Scientist: The target is a Mrr domain-containing type IV restriction endonuclease protein from Rhodobacterales, possibly just one domain of it.

Target sequence: MATEMELAAILCSLILGGEVEQRHYFDVVDRRHHIRVDCETDSHVVEVGFDDKRSSNDSLHQALFSANLTGKLPMIVIIDTNGFEENVQYQIETVARMTGVSYMTVTEDFLIRWQMTEPFRQNRSTLFRQVETAAVN

Starting nanobody, numbered sequentially along the chain: EVQLVESGGGLVQTGGSLRLSCTASGSISIFNSMGWYRQVPGTQYELVAGITSGGLTLYEDSVKGRFTISRDNAKNTLYLQMNSLKPEDTGMYYCAGITISTRSSSWGQGTQVTVSS

Here is the predicted structure of the unmutated complex.
């Protein structure tokens, strides 16, 4: 649980530049409801799933509905932690293509390495501070 | 705001061991991950080892099996146990903590590790 939340945050905040767990409201017959978008950027609503079949099946529905509510482009990203069956991947990719949903997969290892190397992607002043530690900036 | 201070570096012979410590001025639980980084003068920094708040670890290939990263949240300290040291492990070792929500990192001042032949 905590590990899955951490991986999603790496993907959303550090890689995609988005905000996690954004709520959007809509009314159905005098009642207000909401959905929660896993990751939202300026251009996309992103459903983040793991290589669990149930999680992957719900993602297309949520991505498309969220896109309709927000006017943004739908995207699905699957975080592969345990290996992903080729048959399931083919089906999801095929339906995503048919419906205009961007689809991609990333590995857990890639996300962990991305987080650990984040300091190297920070601005030039941070890098110079590391080089000049003895100078006490 | 949280300050990190490395200690435990020094001069050691090839095959020897050192244990680096990184002590924080506040709670290290604020970091999503922490790591040890090193620089040989005139080169780029490289990640030596990292550990997430959930306990997942990552090691550079050249140190796997020889180095062990660990953290003690009660003592607000990150450790790097370095065994079977080689001259190529010589460098300045830095401790850092990374916070995803603010896209920020906190760095220590570094501790020198020198491995003689």
């Amino acid at each position: 649980m905590a590990t899955e939340m951490e991986l999603a945050a790496i993907l959303c905040s550090l890689i995609l530049g988005g905000e996690v767990e954004q709520r959007h409201y809509f009314d159905v017959v005098d009642r207000r409801h909401h959905i929660r978008v896993d990751c939202e950027t300026d251009s996309h609503v992103v459903e983040v799933g793991f290589d669990d079949k149930r999680s992957s099946n719900d993602s297309l529905h949520q991505a498309l509905f969220s896109a309709n509510l927000t006017g943004k482009l739908p995207m699905i990203v699957i975080i592969d932690t345990n290996g992903f069956e080729e048959n399931v991947q083919y089906q999801i990719e095929t339906v995503a293509r048919m419906t205009g949903v961007s689809y991609m997969t990333v590995t857990e290892d890639f996300l962990i390495r991305w987080q650990m190397t984040e300091p190297f992607r920070q601005n030039r002043s941070t890098l110079f501070r590391q080089v000049e530690t003895a100078a006490v900036n | 705001e949280v300050q990190l201070v490395e200690s435990g570096g020094g001069l050691v012979q090839t095959g020897g061991s050192l244990r680096l410590s990184c002590t924080a001025s506040g709670s290290i639980s604020i970091f999503n991950s922490m790591g040890w980084y090193r620089q040989v003068p005139g080169t780029q920094y490289e990640l030596v080892a990292g550990i997430t708040s959930g306990g997942l670890t990552l090691y550079e290939d050249s140190v796997k099996g020889r180095f062990t990263i660990s953290r003690d949240n009660a003592k607000n300290t990150l450790y790097l146990q370095m065994n079977s040291l080689k001259p190529e492990d010589t460098g300045m070792y830095y401790c850092a903590g990374i916070t995803i929500s603010t896209r920020s990192s906190s760095w220590g001042q570094g501790t020198q590790v020198t491995v003689s032949s």

How does it sit?

Colleague: All structures and binding verdicts here come from computation, not experiment. The nanobody lies mainly against a helical stretch of the target, from Ile112 to Phe120. Its Ser33, Tyr37, Leu47, Leu58 and Ile98 gather around the target's Met116, while CDR3 reaches Ala9, Ser13 and Leu14 on another helix.

Scientist: What does G50I do in CDR2?

Colleague: It ranks lower. The binder's Gly50 only grazes the target's Met116, and isoleucine yields no reliable pose. There may be no room for a side chain.

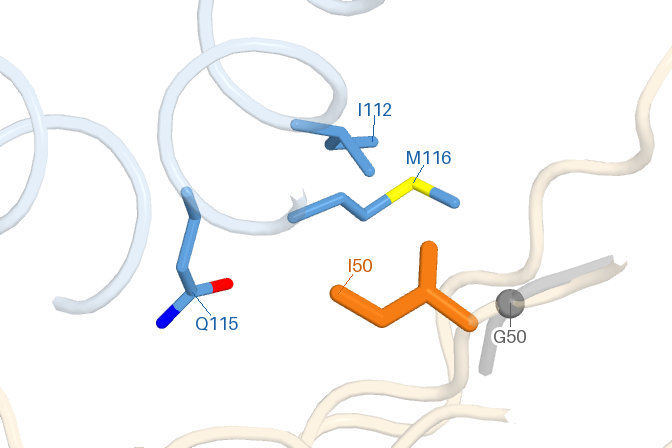
G50I near the target's Ile112, Gln115 and Met116, with the old residue gray, the new orange and target residues blue. Here and below, any dashes link polar atoms that lie close in one sampled model; the description keeps to bonds found in a majority of the models.

Scientist: And M34Y in CDR1?

Colleague: The ranking hardly moves. Either residue merely brushes the target's Met116. Elsewhere, the binder's Tyr45 loses its hydrogen bond to the target's Val131 backbone, at no apparent cost.

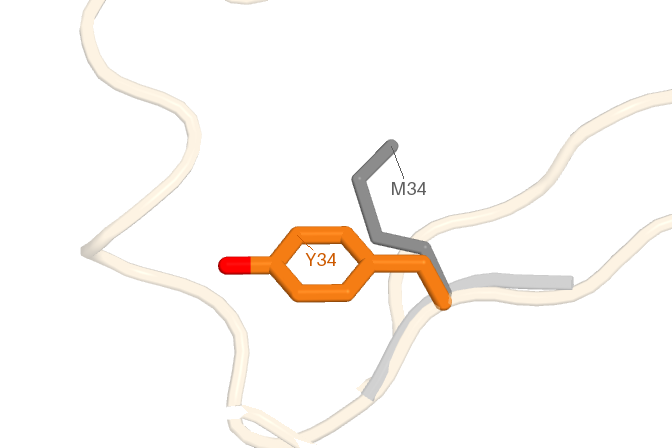
M34Y, with no target residue close enough to draw.

Scientist: How about S104H in CDR3?

Colleague: It is predicted to be harmless. Serine and histidine both just skim the target's Gln122, and the same Tyr45 bond disappears.

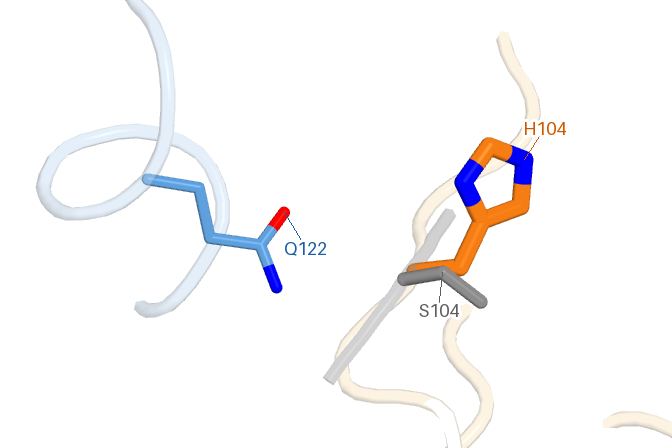
S104H beside the target's Gln122.

Scientist: What about G50N?

Colleague: Predicted binding is weaker. Glycine's light touch on Met116 gives way to an uncertain placement, so a polar side chain seems no more welcome than a greasy one.

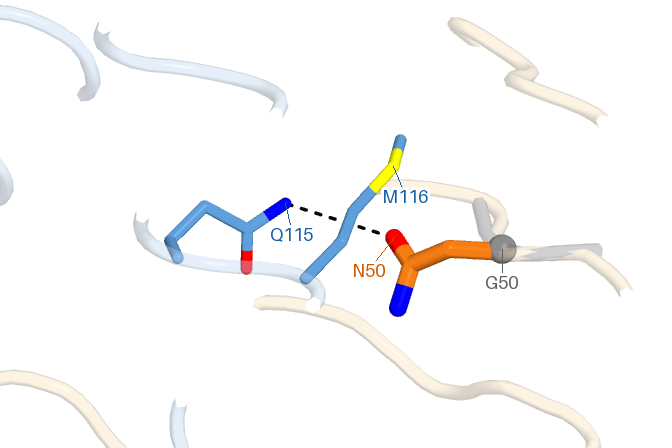
G50N near the target's Gln115 and Met116.

Scientist: What happens with L58W in CDR2?

Colleague: It ranks level with the baseline. Leucine rests on the target's Ile112, Arg113 and Met116, whereas tryptophan gives up Met116. The binder's Ser33 gains a backbone hydrogen bond to the target's Gln115, and Tyr45 again loses its bond.

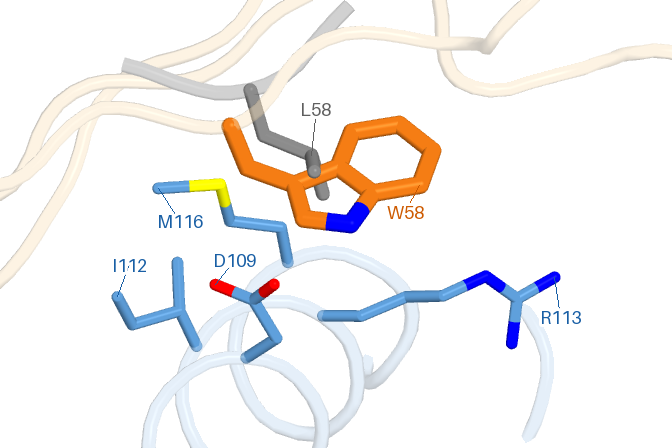
L58W with the target's Asp109, Ile112, Arg113 and Met116.

Scientist: And S33W in CDR1?

Colleague: That swap is predicted to be damaging. Serine hydrogen-bonds to the target's Gln115 and nestles against Met116. Tryptophan gives no trustworthy pose, perhaps because its rings crowd the helix.

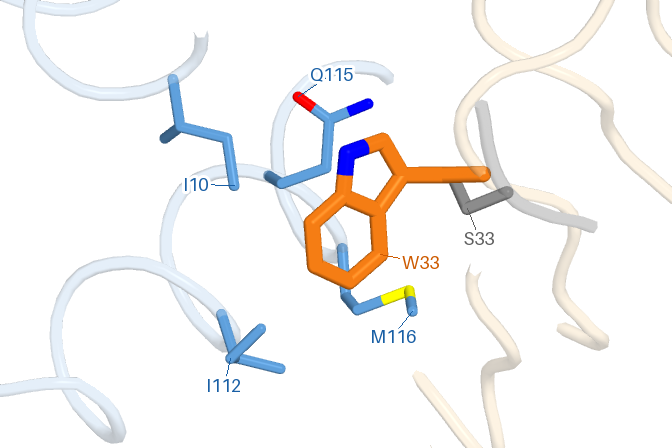
S33W among the target's Ile10, Ile112, Gln115 and Met116.

Scientist: How does I98S fare in CDR3?

Colleague: It is predicted to be tolerated. Isoleucine lies against the target's Met116 and Pro119, while serine scarcely reaches Pro119. The binder's Ser105 settles onto that proline, possibly compensating, though Ser33 and Tyr45 lose their hydrogen bonds.

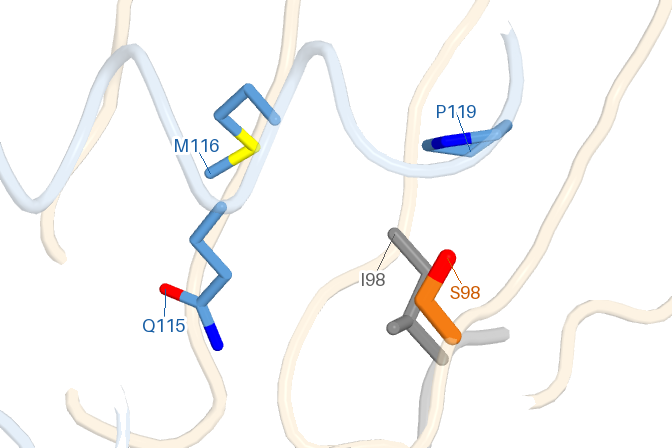
I98S near the target's Gln115, Met116 and Pro119.

Scientist: And I98W?

Colleague: It is inferior by the score. In place of isoleucine's contacts with Met116 and Pro119, there is no dependable pose. This position seems to accept shrinking more readily than growth.

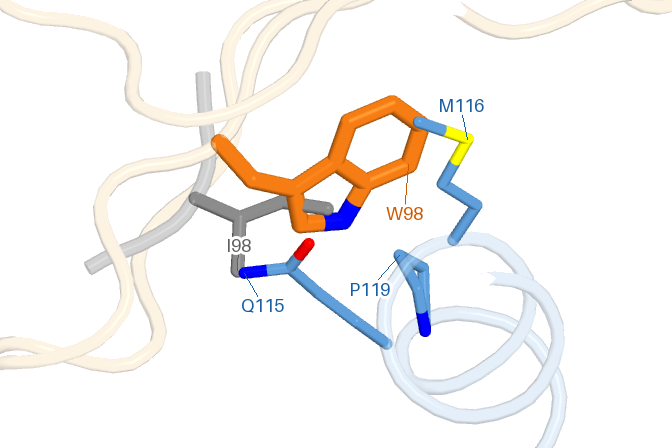
I98W near the target's Gln115, Met116 and Pro119.

Scientist: What does G50L give?

Colleague: A lower rank. As with isoleucine and asparagine, the complex cannot be placed with confidence. Glycine's faint contact suggests that its value lies in leaving space for the target's Met116.

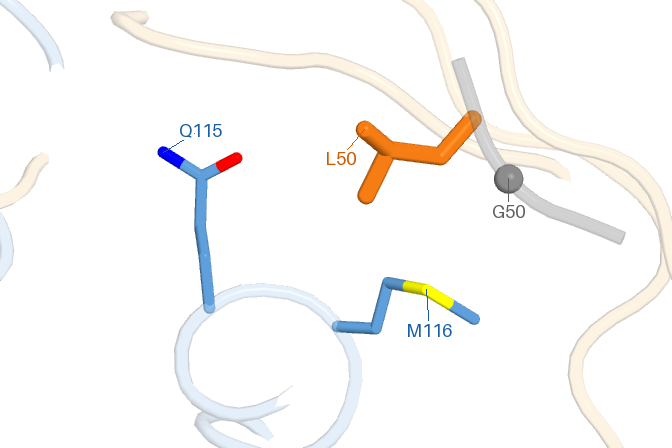
G50L near the target's Gln115 and Met116.

Scientist: What about S33F?

Colleague: It is predicted to be harmful. Serine's fit against Gln115 and Met116 again gives way to an unreliable pose. Bulk is the likelier cause, since I98S loses the Ser33 hydrogen bond without penalty.

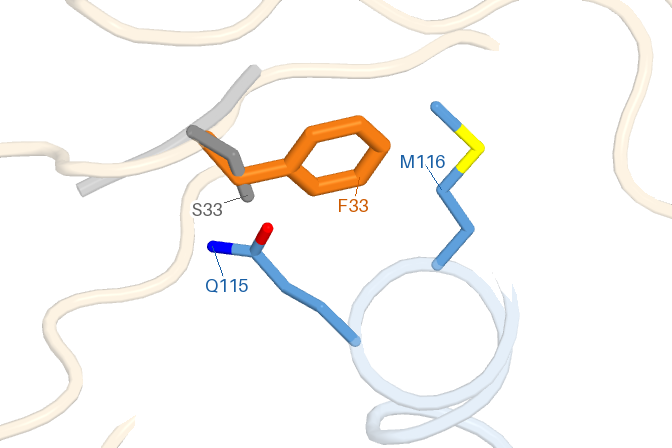
S33F beside the target's Gln115 and Met116.

Scientist: How does L56I do in CDR2?

Colleague: It ranks higher and becomes the baseline. Leucine leans on the target's Ile112, and isoleucine adds Met1 and Ala2, perhaps because it branches closer to the backbone. In CDR3, Arg103 now packs against the target's Ser13, hydrogen-bonds to the Gly18 backbone and forms a salt bridge with Glu19. Meanwhile, the binder's Tyr45 leaves Val131 and its Ile98 leaves Met116. The benefit may therefore reflect a broader resettling.

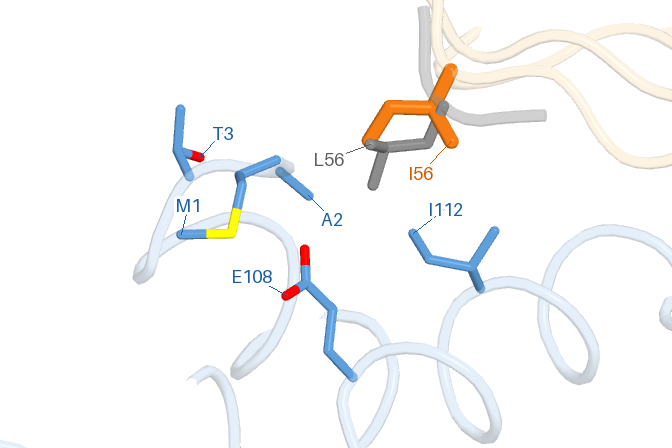
L56I with the target's Met1, Ala2, Thr3, Glu108 and Ile112.

Scientist: And L58W on this baseline?

Colleague: Predicted binding is essentially unchanged. Both residues touch the target's Arg113 and Met116. Salt bridges from the binder's Glu60 to Arg113 and from its Arg103 to Glu19 drop out, as does Ile100's contact with the target's Gln115. These losses don't explain the even result.

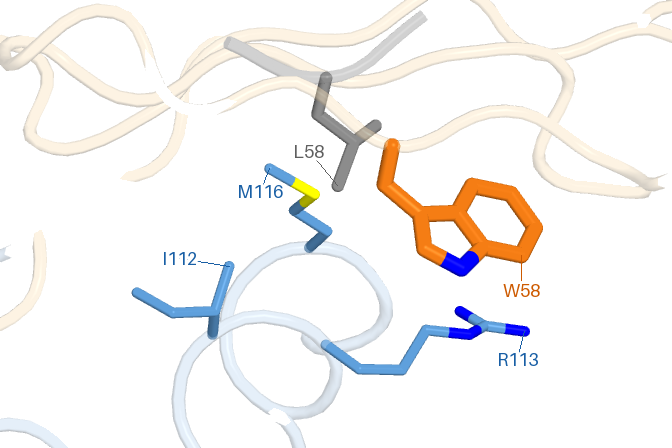
L58W with the target's Ile112, Arg113 and Met116.

Scientist: What about L58R?

Colleague: It is superior by the score, so it joins L56I in the baseline. Arginine keeps leucine's contacts with Arg113 and Met116, adds Ile112 and forms a salt bridge with the target's Asp109. That pairing, which neither leucine nor tryptophan can offer, plausibly outweighs the nearby positive charge of Arg113. The gain comes despite the binder's Glu60 losing its salt bridge and its Arg103 leaving the target's Leu14.

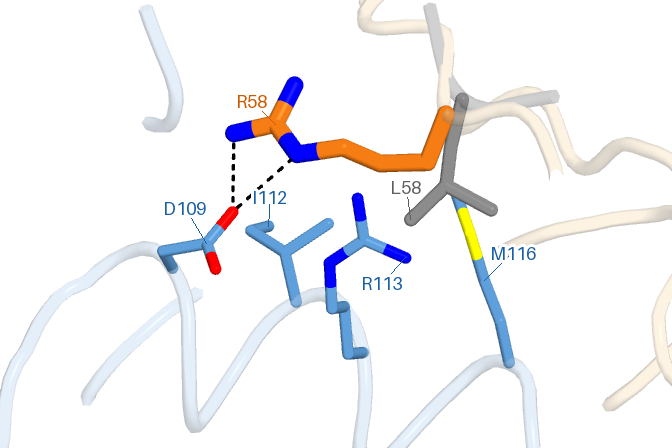
L58R with the target's Asp109, Ile112, Arg113 and Met116.

Scientist: What does S105T do in CDR3?

Colleague: It makes no real difference to the ranking, so serine stays. Serine only skims the target's Pro119 and Gln122. Threonine packs against the proline and hydrogen-bonds to Gln122 through backbone and side chain. Why that brings no gain is unclear.

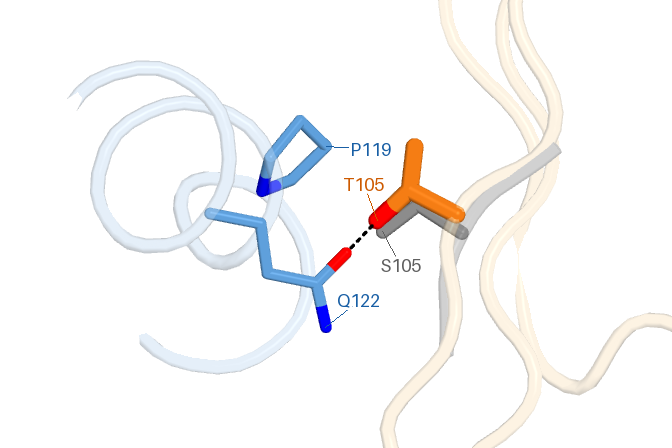
S105T beside the target's Pro119 and Gln122.

Scientist: And I98V?

Colleague: It is predicted to be advantageous and is kept. Isoleucine rests on the target's Pro119, and valine reaches Glu118 too, although the binder's Ser33 loses its hydrogen bond to Gln115. Valine may fit a tight space better while retaining a nonpolar surface that serine lacks.

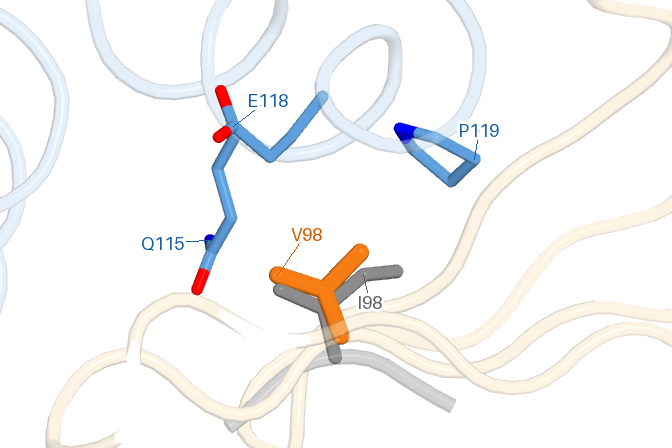
I98V near the target's Gln115, Glu118 and Pro119.

Scientist: Which design comes out best overall?

Colleague: L56I+L58R+I98V ranks far higher than the start, with a moderately confident predicted interface.

Final sequence: EVQLVESGGGLVQTGGSLRLSCTASGSISIFNSMGWYRQVPGTQYELVAGITSGGITRYEDSVKGRFTISRDNAKNTLYLQMNSLKPEDTGMYYCAGVTISTRSSSWGQGTQVTVSS

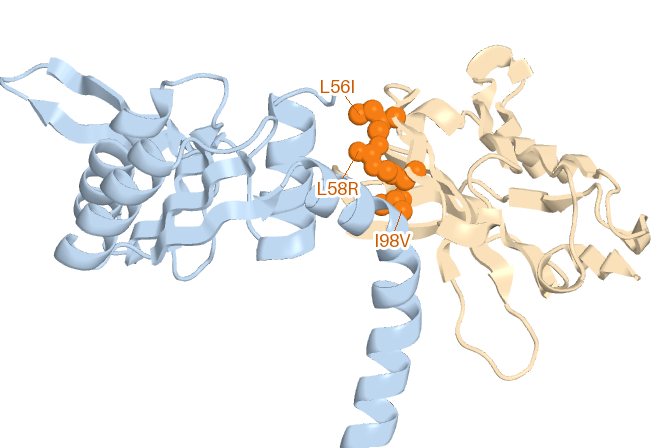
The final complex, with the target pale blue, the binder pale orange and the changed side chains as orange spheres.

Scientist: So what does this target want from a binder?

Colleague: The predictions favor close, largely nonpolar packing along the target's helix from Ile112 to Phe120. The binder's framework residues Tyr37, Tyr45, Leu47 and Trp107 cover Met116, Pro119 and Phe120, with Tyr37 hydrogen-bonding to the Met116 backbone. Its Ile100 reaches Ala9, Ile10 and Leu14, while Arg103 pairs with Glu19. None of those binder positions is varied, so their importance is inferred from contacts.

Among the positions tried, the predictions favor isoleucine at 56 facing the target's N-terminus, arginine at 58 pairing with Asp109, and compact, nonpolar valine at 98 against Pro119. The swaps at 34, 104 and 105 change little. Keep glycine at 50 and a small residue such as serine at 33, and avoid aromatic bulk at 33 or 98, where the target's helix appears to leave little room.